# Reading an antibody interface on a Pseudonocardia DUF3558 protein

The starting design is an antibody Fv that sits across the strands, loops and a helix of its target, a DUF3558 domain-containing protein from Pseudonocardia. Every structure and binding verdict here is a prediction from modeling the interface, not a measurement.

Target: MLVPAARRTVLGVVSAAAIVGLTSCMSQSPDSAGDPALPARPAAVDVGGRHPCELLDTAQRSDLDLRDGKVDDATIGDLPAPTCGYLGSDETVDVNLQFIPVPVSRLLSDPRAVPIDVAGYRAAETVYPSGSYPSCEVGVDIDDSTSLRAQAMATSSNLQRSGMTDSDLCARARAVVSAALSSLLHH

Starting design: VH: QVQLVQSGAEVKKPGASVKVSCKASGYTSTNYIISWVRQAPGQGIEWMGWINPNRGLTNYAQKVQGRVTMTTDRSTSTAYMDLRSLRSDDTAVYYCARDDLKHKFVPYDPTRLQVWGQGTTVTVSS VL: DVVMTQSPLSLPVTLGQPASISCRSSQSLLYLFVDTFLNWFQQRPGQSPRRLIYKASKRSSGVPDRFSGSGSGTDFTLKISRVEAEDVGFYYCMQQLYAPHTFGGGTKVEIK

Computed backbone of the complex, before any changes:
Amino acid sequence: MLVPAARRTVLGVVSAAAIVGLTSCMSQSPDSAGDPALPARPAAVDVGGRHPCELLDTAQRSDLDLRDGKVDDATIGDLPAPTCGYLGSDETVDVNLQFIPVPVSRLLSDPRAVPIDVAGYRAAETVYPSGSYPSCEVGVDIDDSTSLRAQAMATSSNLQRSGMTDSDLCARARAVVSAALSSLLHH
Amino acid sequence: QVQLVQSGAEVKKPGASVKVSCKASGYTSTNYIISWVRQAPGQGIEWMGWINPNRGLTNYAQKVQGRVTMTTDRSTSTAYMDLRSLRSDDTAVYYCARDDLKHKFVPYDPTRLQVWGQGTTVTVSS
Amino acid sequence: DVVMTQSPLSLPVTLGQPASISCRSSQSLLYLFVDTFLNWFQQRPGQSPRRLIYKASKRSSGVPDRFSGSGSGTDFTLKISRVEAEDVGFYYCMQQLYAPHTFGGGTKVEIK
């Protein structure tokens, strides 16, 4: 509590910096082809030894249309990727929630990845349209070596017959990873 | 030990249909994918599609889309591949193969296509 | 669909000599810059295919160490350090990153 008040007082100094800030915005380089460094995380994220199955409470699972999670740990490059598998309550989409040993900067190196923000954190959204598991993955920058990731996977190979789109899968992945990030930030 | 046993050879005329069965034995789990491939005489392996028996989720290769249906019967642990409107170039050995669906993570687990059925020869001739 | 191109189509070999088979993917098979989803299969005459190599370089259980896989991204190689009589048959690469999973056209290995 004391620190937030002090930090808002620092924002008050912004009146002179606001003039400079406006000038900086108006003087932005056109055609900034170089990717800026990842934006600073709004707050540090402390996993605290928690497993992904601990991140969504009953109310969050209900709001997200998910059944109870099941531990379903995986590996990526022979490194642990703790995983919680959720069945969708309507049985059209399943979701994996993971800590993966890959930073968002590397996820964004995939030419299929689209940079997005989740609650102010940089994230990578990647679609795998039509296939064995039509899916969308959203990985959020929680530290320099790890991403918090949701994979939303269709349970039917024929998305059009179900009325579902790739955009629906991505919306589902974003919603799940956003809820999980909120829980990590809640301490 | 998991085994996949396929139905016997079939001789068909163009325009007919064929339904190949693939019975799993040696386990009771439904957490796997059955993939279907075929191999024309003197040619390579062509992927046809797969089915997740637990979910009924299927994916078909574009070349056979609209002519193939993959199904399962959980009570007998049997998967089926039904290929319709047969042509002479559908003459092949048809294989089923099991993928362990231990993780729903995509792309999947290194156990893919480790267990294969013995093959079913389908001959389409006029 | 991801196109898998093998070369050579036919590979006559001498017993005890090395053999090498190439496979090229029309798209990168590298996932998350850590795993490469390329498999190699062997099909001996009259038998079902048998997986030799997964994740480009990892040997399946029971596969002799004379078989090795290498490569990442789009270009892959299966090597047999010393060909034996039981190595005769067809060899296929297969990608499993994109649906549909696709196979190379195969390479027939035969004794000269």

Numbering runs sequentially along each chain. Binder residues are marked VH or VL, and unmarked residues belong to the target.

CDR-L1 reaches from Ile76 to the helix around Arg106, with VL Tyr31 hydrogen bonding to Glu137 and Arg149. CDR-L3 and CDR-H2 meet the loop at Gly131 and Ser132, while CDR-H3 touches Asp72, Ala74 and Tyr133. Salt bridges join VH Arg55 to Asp94 and VL Lys58 to Asp78. Each variant is built on and compared with the template, the best design so far.

## CDR-H3 and the target's strands

What does the longer side chain of VH p.Val106Leu do? It is predicted to be harmless, with no clear gain, so the template stays. Valine rests against Tyr133, whereas leucine only grazes Asn96 and Gln151. The pose shifts and VH Trp50 loses its hydrogen bond to Ser132, apparently at little net cost.

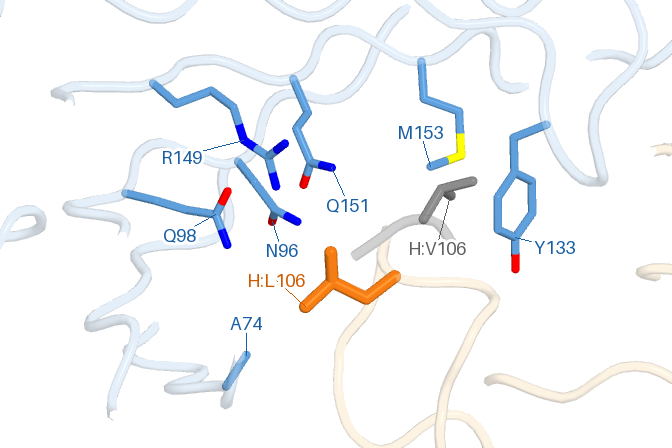
VH p.Val106Leu is shown with target Asn96, Tyr133 and Gln151, with the old side chain gray, the new one orange and target residues blue. Only one of the repeated predictions is pictured each time, with dashes for its possible hydrogen bonds; the text counts only contacts that most of the models share.

## CDR-L1 and the helix, with a site in CDR-H2

How does VL p.Phe33Met fare? It is computed to be favorable and becomes the template. Phenylalanine lies against Arg106, Ser109 and Asp110. Methionine keeps the Arg106 and Asp110 contacts and adds a backbone hydrogen bond to Arg106, while the shifted pose brings VL Leu32 against Leu107. A flexible chain may settle along this helix more easily than a rigid ring.

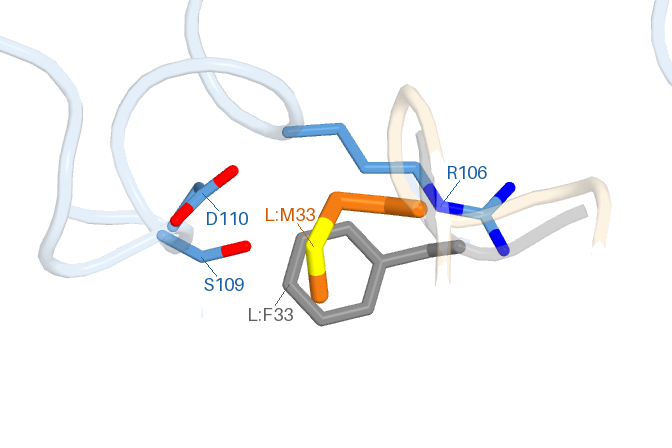
VL p.Phe33Met is shown with target Arg106, Ser109 and Asp110.

What follows from VL p.Tyr31His + VL p.Met33Phe? The pair is predicted to be very harmful and is dropped. In the template, tyrosine hydrogen bonds to Glu137 and Arg149, and methionine meets Arg106 and Asp110. The variant cannot be placed reliably, so its contacts are unknown. Histidine may be too short to replace tyrosine, but either substitution could be responsible.

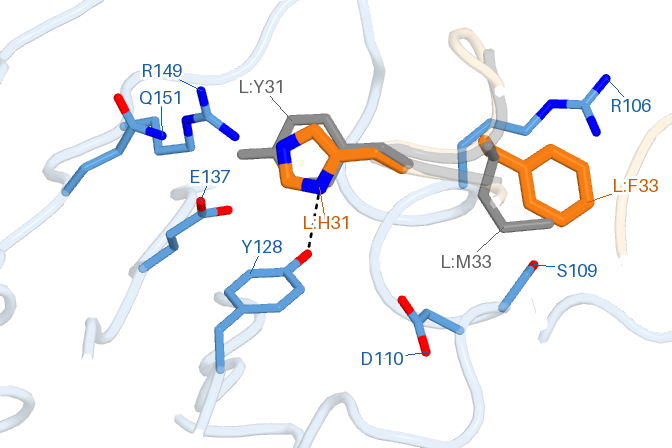
VL p.Tyr31His + VL p.Met33Phe is shown with target Arg106, Asp110, Glu137 and Arg149.

What happens with the small, polar side chain of VL p.Leu32Ser? This substitution is predicted to be helpful and is carried forward. Leucine's hydrophobic contacts with Ile76, Ile100 and Leu107 give way to a serine hydrogen bond to Arg149. As the pose shifts, VL Tyr31 trades its bond to Arg149 for one to Gln151, and VL Ala99 pairs backbones with Ser130. A compact partner for Arg149 seems to suit this site better than nonpolar bulk.

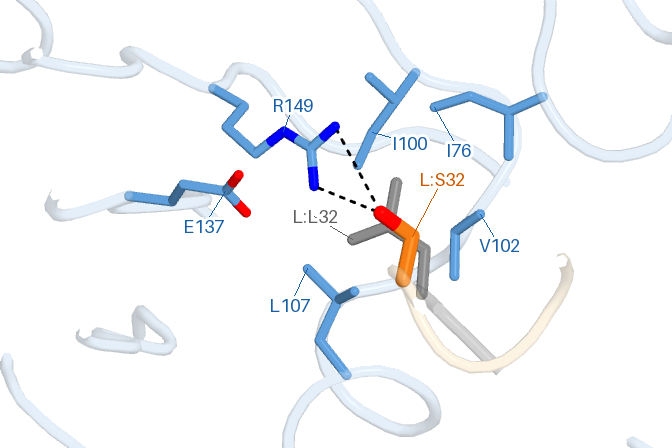
VL p.Leu32Ser is shown with target Ile76, Ile100, Leu107 and Arg149.

And VL p.Ser32Trp at the same site? It is computed to be strongly unfavorable, so serine stays. Tryptophan presses against Ile76, Leu107, Glu137 and Arg149, and hydrogen bonds to Glu137 instead of Arg149. The pose moves, separating VL Met33 from Asp110 and loosening CDR-L3 at Ser130. The large ring probably gains its contacts at its neighbors' expense.

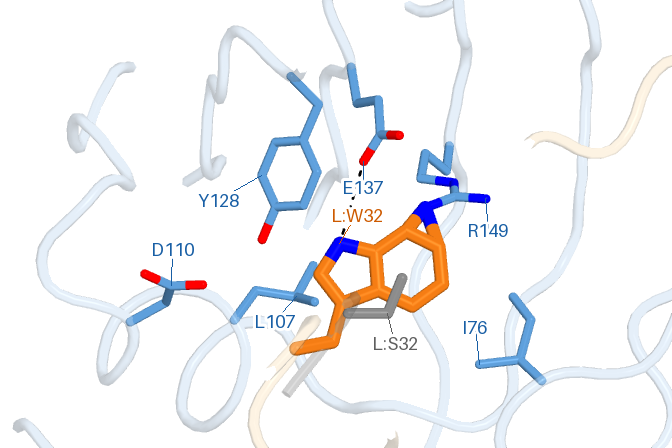
VL p.Ser32Trp is shown with target Ile76, Leu107, Glu137 and Arg149.

How does tryptophan do one position along, in VL p.Met33Trp? The variant is predicted to be very harmful and is set aside. The ring retains methionine's contacts with Arg106 and Ser109 but misses Asp110. Elsewhere, VH Lys104 comes near the likewise positive Lys70, and VH Leu57 leaves Tyr133. Again, the helix appears to accommodate a ring less well than a flexible chain.

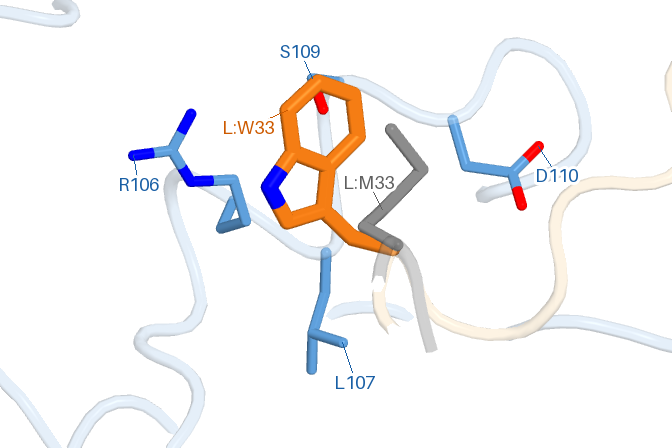
VL p.Met33Trp is shown with target Arg106, Ser109 and Asp110.

What comes of VH p.Arg55Lys + VL p.Met33Asp? Together they are computed to be strongly unfavorable, and neither is kept. The template's arginine forms a salt bridge with Asp94 and its methionine lies along the helix, but no trustworthy pose emerges for the variant. The new aspartate might repel Asp110, or lysine might pair less well with Asp94. The two effects cannot be separated.

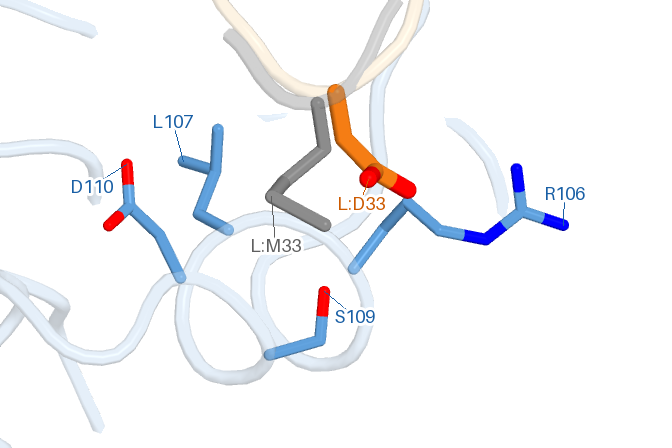
VL p.Met33Asp is shown with target Arg106, Ser109 and Asp110.

Where does VL p.Ser32Gly + VL p.Met33Phe lead? This combination is predicted to be very harmful, leaving the template unchanged. Glycine has no hydroxyl to offer Arg149 and only brushes Ile76, Val102 and Tyr128. Phenylalanine meets Val102 and Leu107 as well as methionine's partners Arg106 and Asp110, while CDR-L3 loses contacts with Ser130. The missing hydrogen bond and the ring may both contribute.

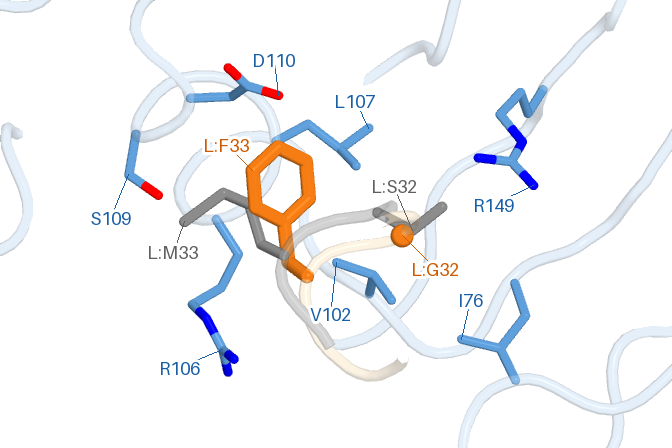
VL p.Ser32Gly + VL p.Met33Phe is shown with target Val102, Arg106, Asp110 and Arg149.

## Around the Ser130 loop and CDR-H3

What is the effect of VL p.Ser28Val + VL p.Tyr98Gln? It is computed to be unfavorable, and the pair is dropped. Both original residues hydrogen bond to Arg112, the CDR-L1 serine through its backbone. Valine hardly reaches that arginine, and in CDR-L3 glutamine bonds to Ser130, where tyrosine had rested. A looser hold on Arg112 is a plausible cause, though neither substitution is tested alone.

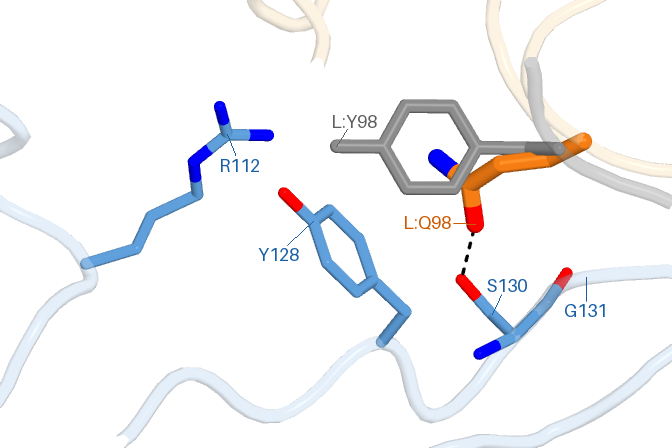
VL p.Tyr98Gln is shown with target Arg112, Tyr128 and Ser130.

Does removing a ring through VH p.Phe105Ser matter? The change is computed to be about neutral and is not adopted. Phenylalanine skims Asn96, Gln151 and Met153, and in a shifted pose serine skims Ala74, Thr75 and Ile76. Neither is closely engaged in these models, which may explain the tolerance.

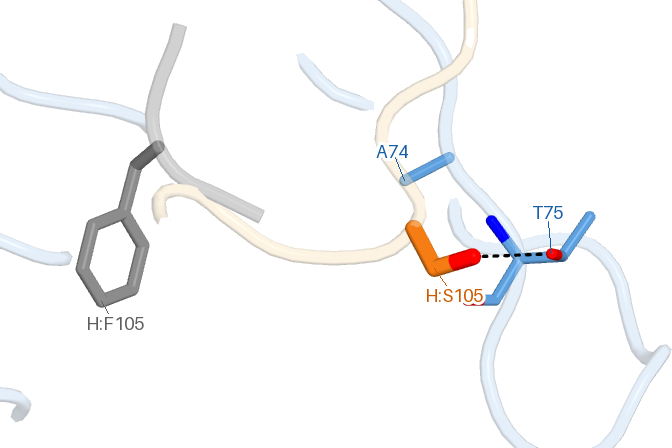
VH p.Phe105Ser is shown with target Ala74 and Thr75, the old binder overlaid on the new pose.

What about the nearby ring exchange VH p.His103Tyr? It is predicted to be harmless but no better, so histidine remains. Histidine rests on Ala74, whereas tyrosine makes only glancing contact with Met153. New hydrogen bonds from VH Arg55 to the Glu91 backbone and from VL Tyr31 to Arg149 may offset that loss.

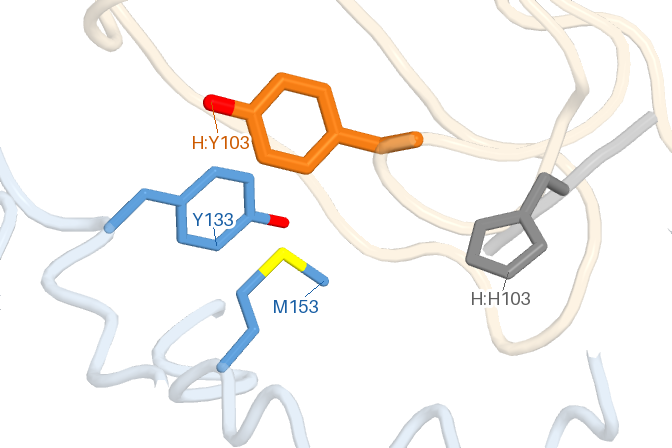
VH p.His103Tyr is shown with target Tyr133 and Met153, the old binder overlaid on the new pose.

How does the design respond to VH p.Asn59Gln + VL p.Ala99Ile? The pair is computed to be favorable and enters the template. In CDR-H2, asparagine's contact with Ser157 gives way to light touches on Ser132 and Gln160. In CDR-L3, isoleucine keeps alanine's Ser132 contact and backbone bond to Ser130, but loses the bond to Gly131. These local changes do not explain the gain. New hydrogen bonds from VH His103 to Asp72 and from the VL Gln96 backbone to Ser132 may contribute, and neither substitution can take sole credit.

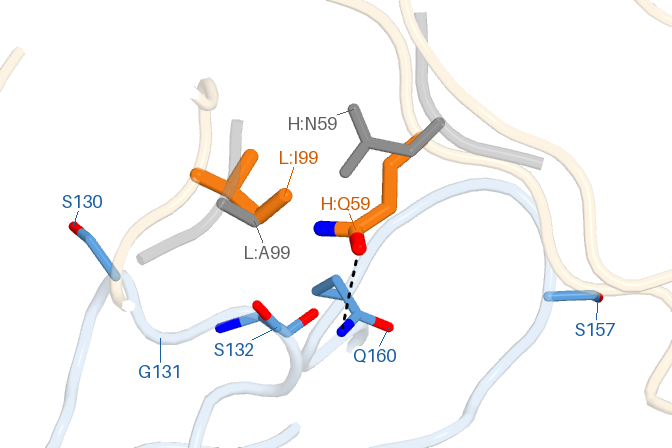
VH p.Asn59Gln + VL p.Ala99Ile is shown with target Ser130, Gly131, Ser132 and Ser157.

## CDR-L1 between helix and strands

What does VL p.Met33Phe do on its own? It is predicted to be very harmful, and methionine is retained. Phenylalanine still touches Arg106 but loses the backbone bond to it and the contact with Asp110. This supports a preference for flexibility here, and suggests that the same substitution burdened the earlier pairs containing it.

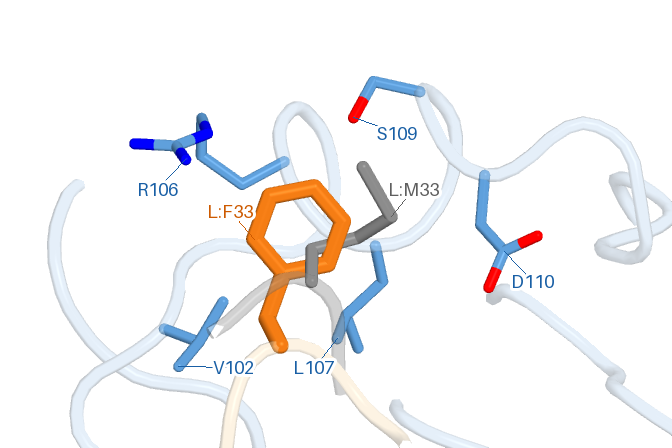
VL p.Met33Phe is shown with target Arg106, Leu107 and Asp110.

How does VL p.Tyr31Asn compare with the template? It is computed to be strongly unfavorable and is discarded. Tyrosine lies against Tyr128 and hydrogen bonds to Glu137 and Gln151, while asparagine merely grazes Asp110, Arg112 and Tyr128. VL Ser32 gains backbone bonds, but VL Met33 loses its hold on Arg106 and Asp110. Polarity alone seems insufficient without the ring's reach.

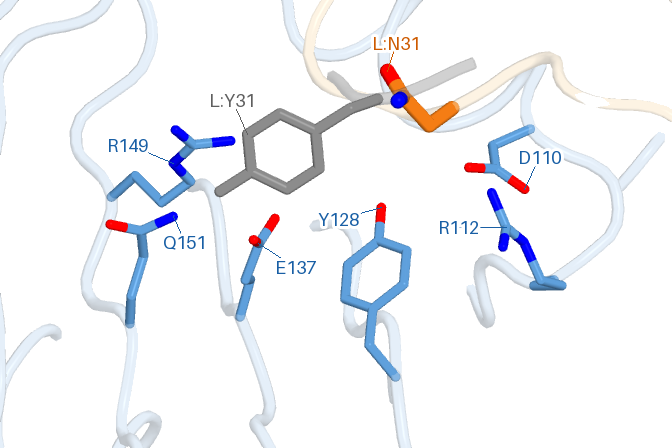
VL p.Tyr31Asn is shown with target Tyr128, Glu137 and Gln151.

## The middle of CDR-H3

What results from VH p.Pro107Phe? The substitution is predicted to be helpful and is kept. Proline sits against Tyr133, whereas phenylalanine lies on Ala74. In CDR-H2, VH Leu57 regains Thr155, and VH Gln59 meets Ser157 and bonds to the Ser132 backbone. Releasing proline's backbone constraint may let the loop resettle, with the ring covering the small, nonpolar alanine.

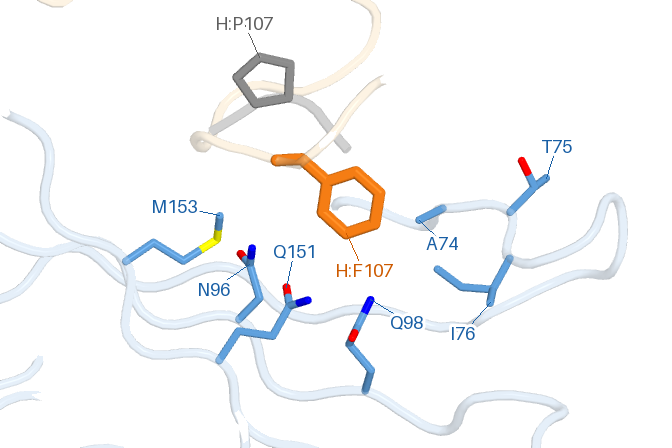
VH p.Pro107Phe is shown with target Ala74, Ile76, Asn96 and Met153.

## The whole interface

The best design carries VH p.Asn59Gln + VH p.Pro107Phe + VL p.Leu32Ser + VL p.Phe33Met + VL p.Ala99Ile. Relative to the start, this set is computed to be strongly favorable, and its interface is modeled with confidence.

Final design: VH: QVQLVQSGAEVKKPGASVKVSCKASGYTSTNYIISWVRQAPGQGIEWMGWINPNRGLTQYAQKVQGRVTMTTDRSTSTAYMDLRSLRSDDTAVYYCARDDLKHKFVFYDPTRLQVWGQGTTVTVSS VL: DVVMTQSPLSLPVTLGQPASISCRSSQSLLYSMVDTFLNWFQQRPGQSPRRLIYKASKRSSGVPDRFSGSGSGTDFTLKISRVEAEDVGFYYCMQQLYIPHTFGGGTKVEIK

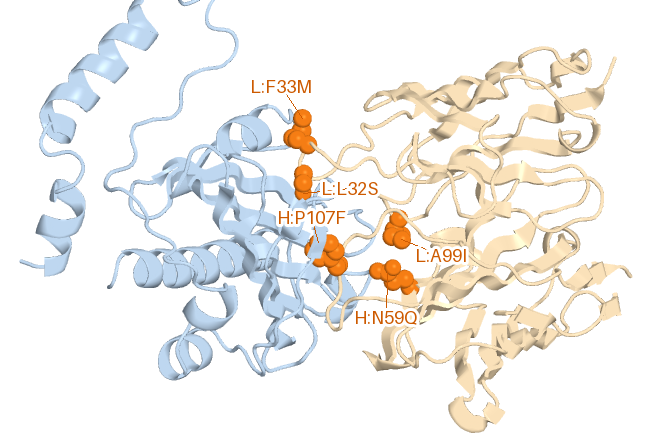
The final complex is shown with the target pale blue, the binder pale orange and side chains that differ from the start as orange spheres.

The predictions favor a closely fitted CDR-L1: tyrosine at VL 31 to reach Glu137 and Gln151, a small hydroxyl at VL 32 for Arg149, and flexible methionine at VL 33 against Arg106 and Asp110. They also favor phenylalanine at VH 107, VH Gln59 together with VL Ile99, and keeping VL Ser28 and VL Tyr98 beside Arg112.

In the final model, positive side chains meet acidic residues, with VH Arg55 at Asp94 and VL Lys55 and VL Lys58 at Asp78, though none is tested alone. VH 103, 105 and 106 each tolerate a substitution in earlier templates, but VH Phe105 and VH Val106 end up closely engaged, so that freedom may not persist.

The predictions argue against aromatic rings at VL 33, bulky side chains at VL 32 and shorter ones at VL 31. Glycine at VL 32 and aspartate at VL 33 are also suspect, although each appears only alongside another substitution.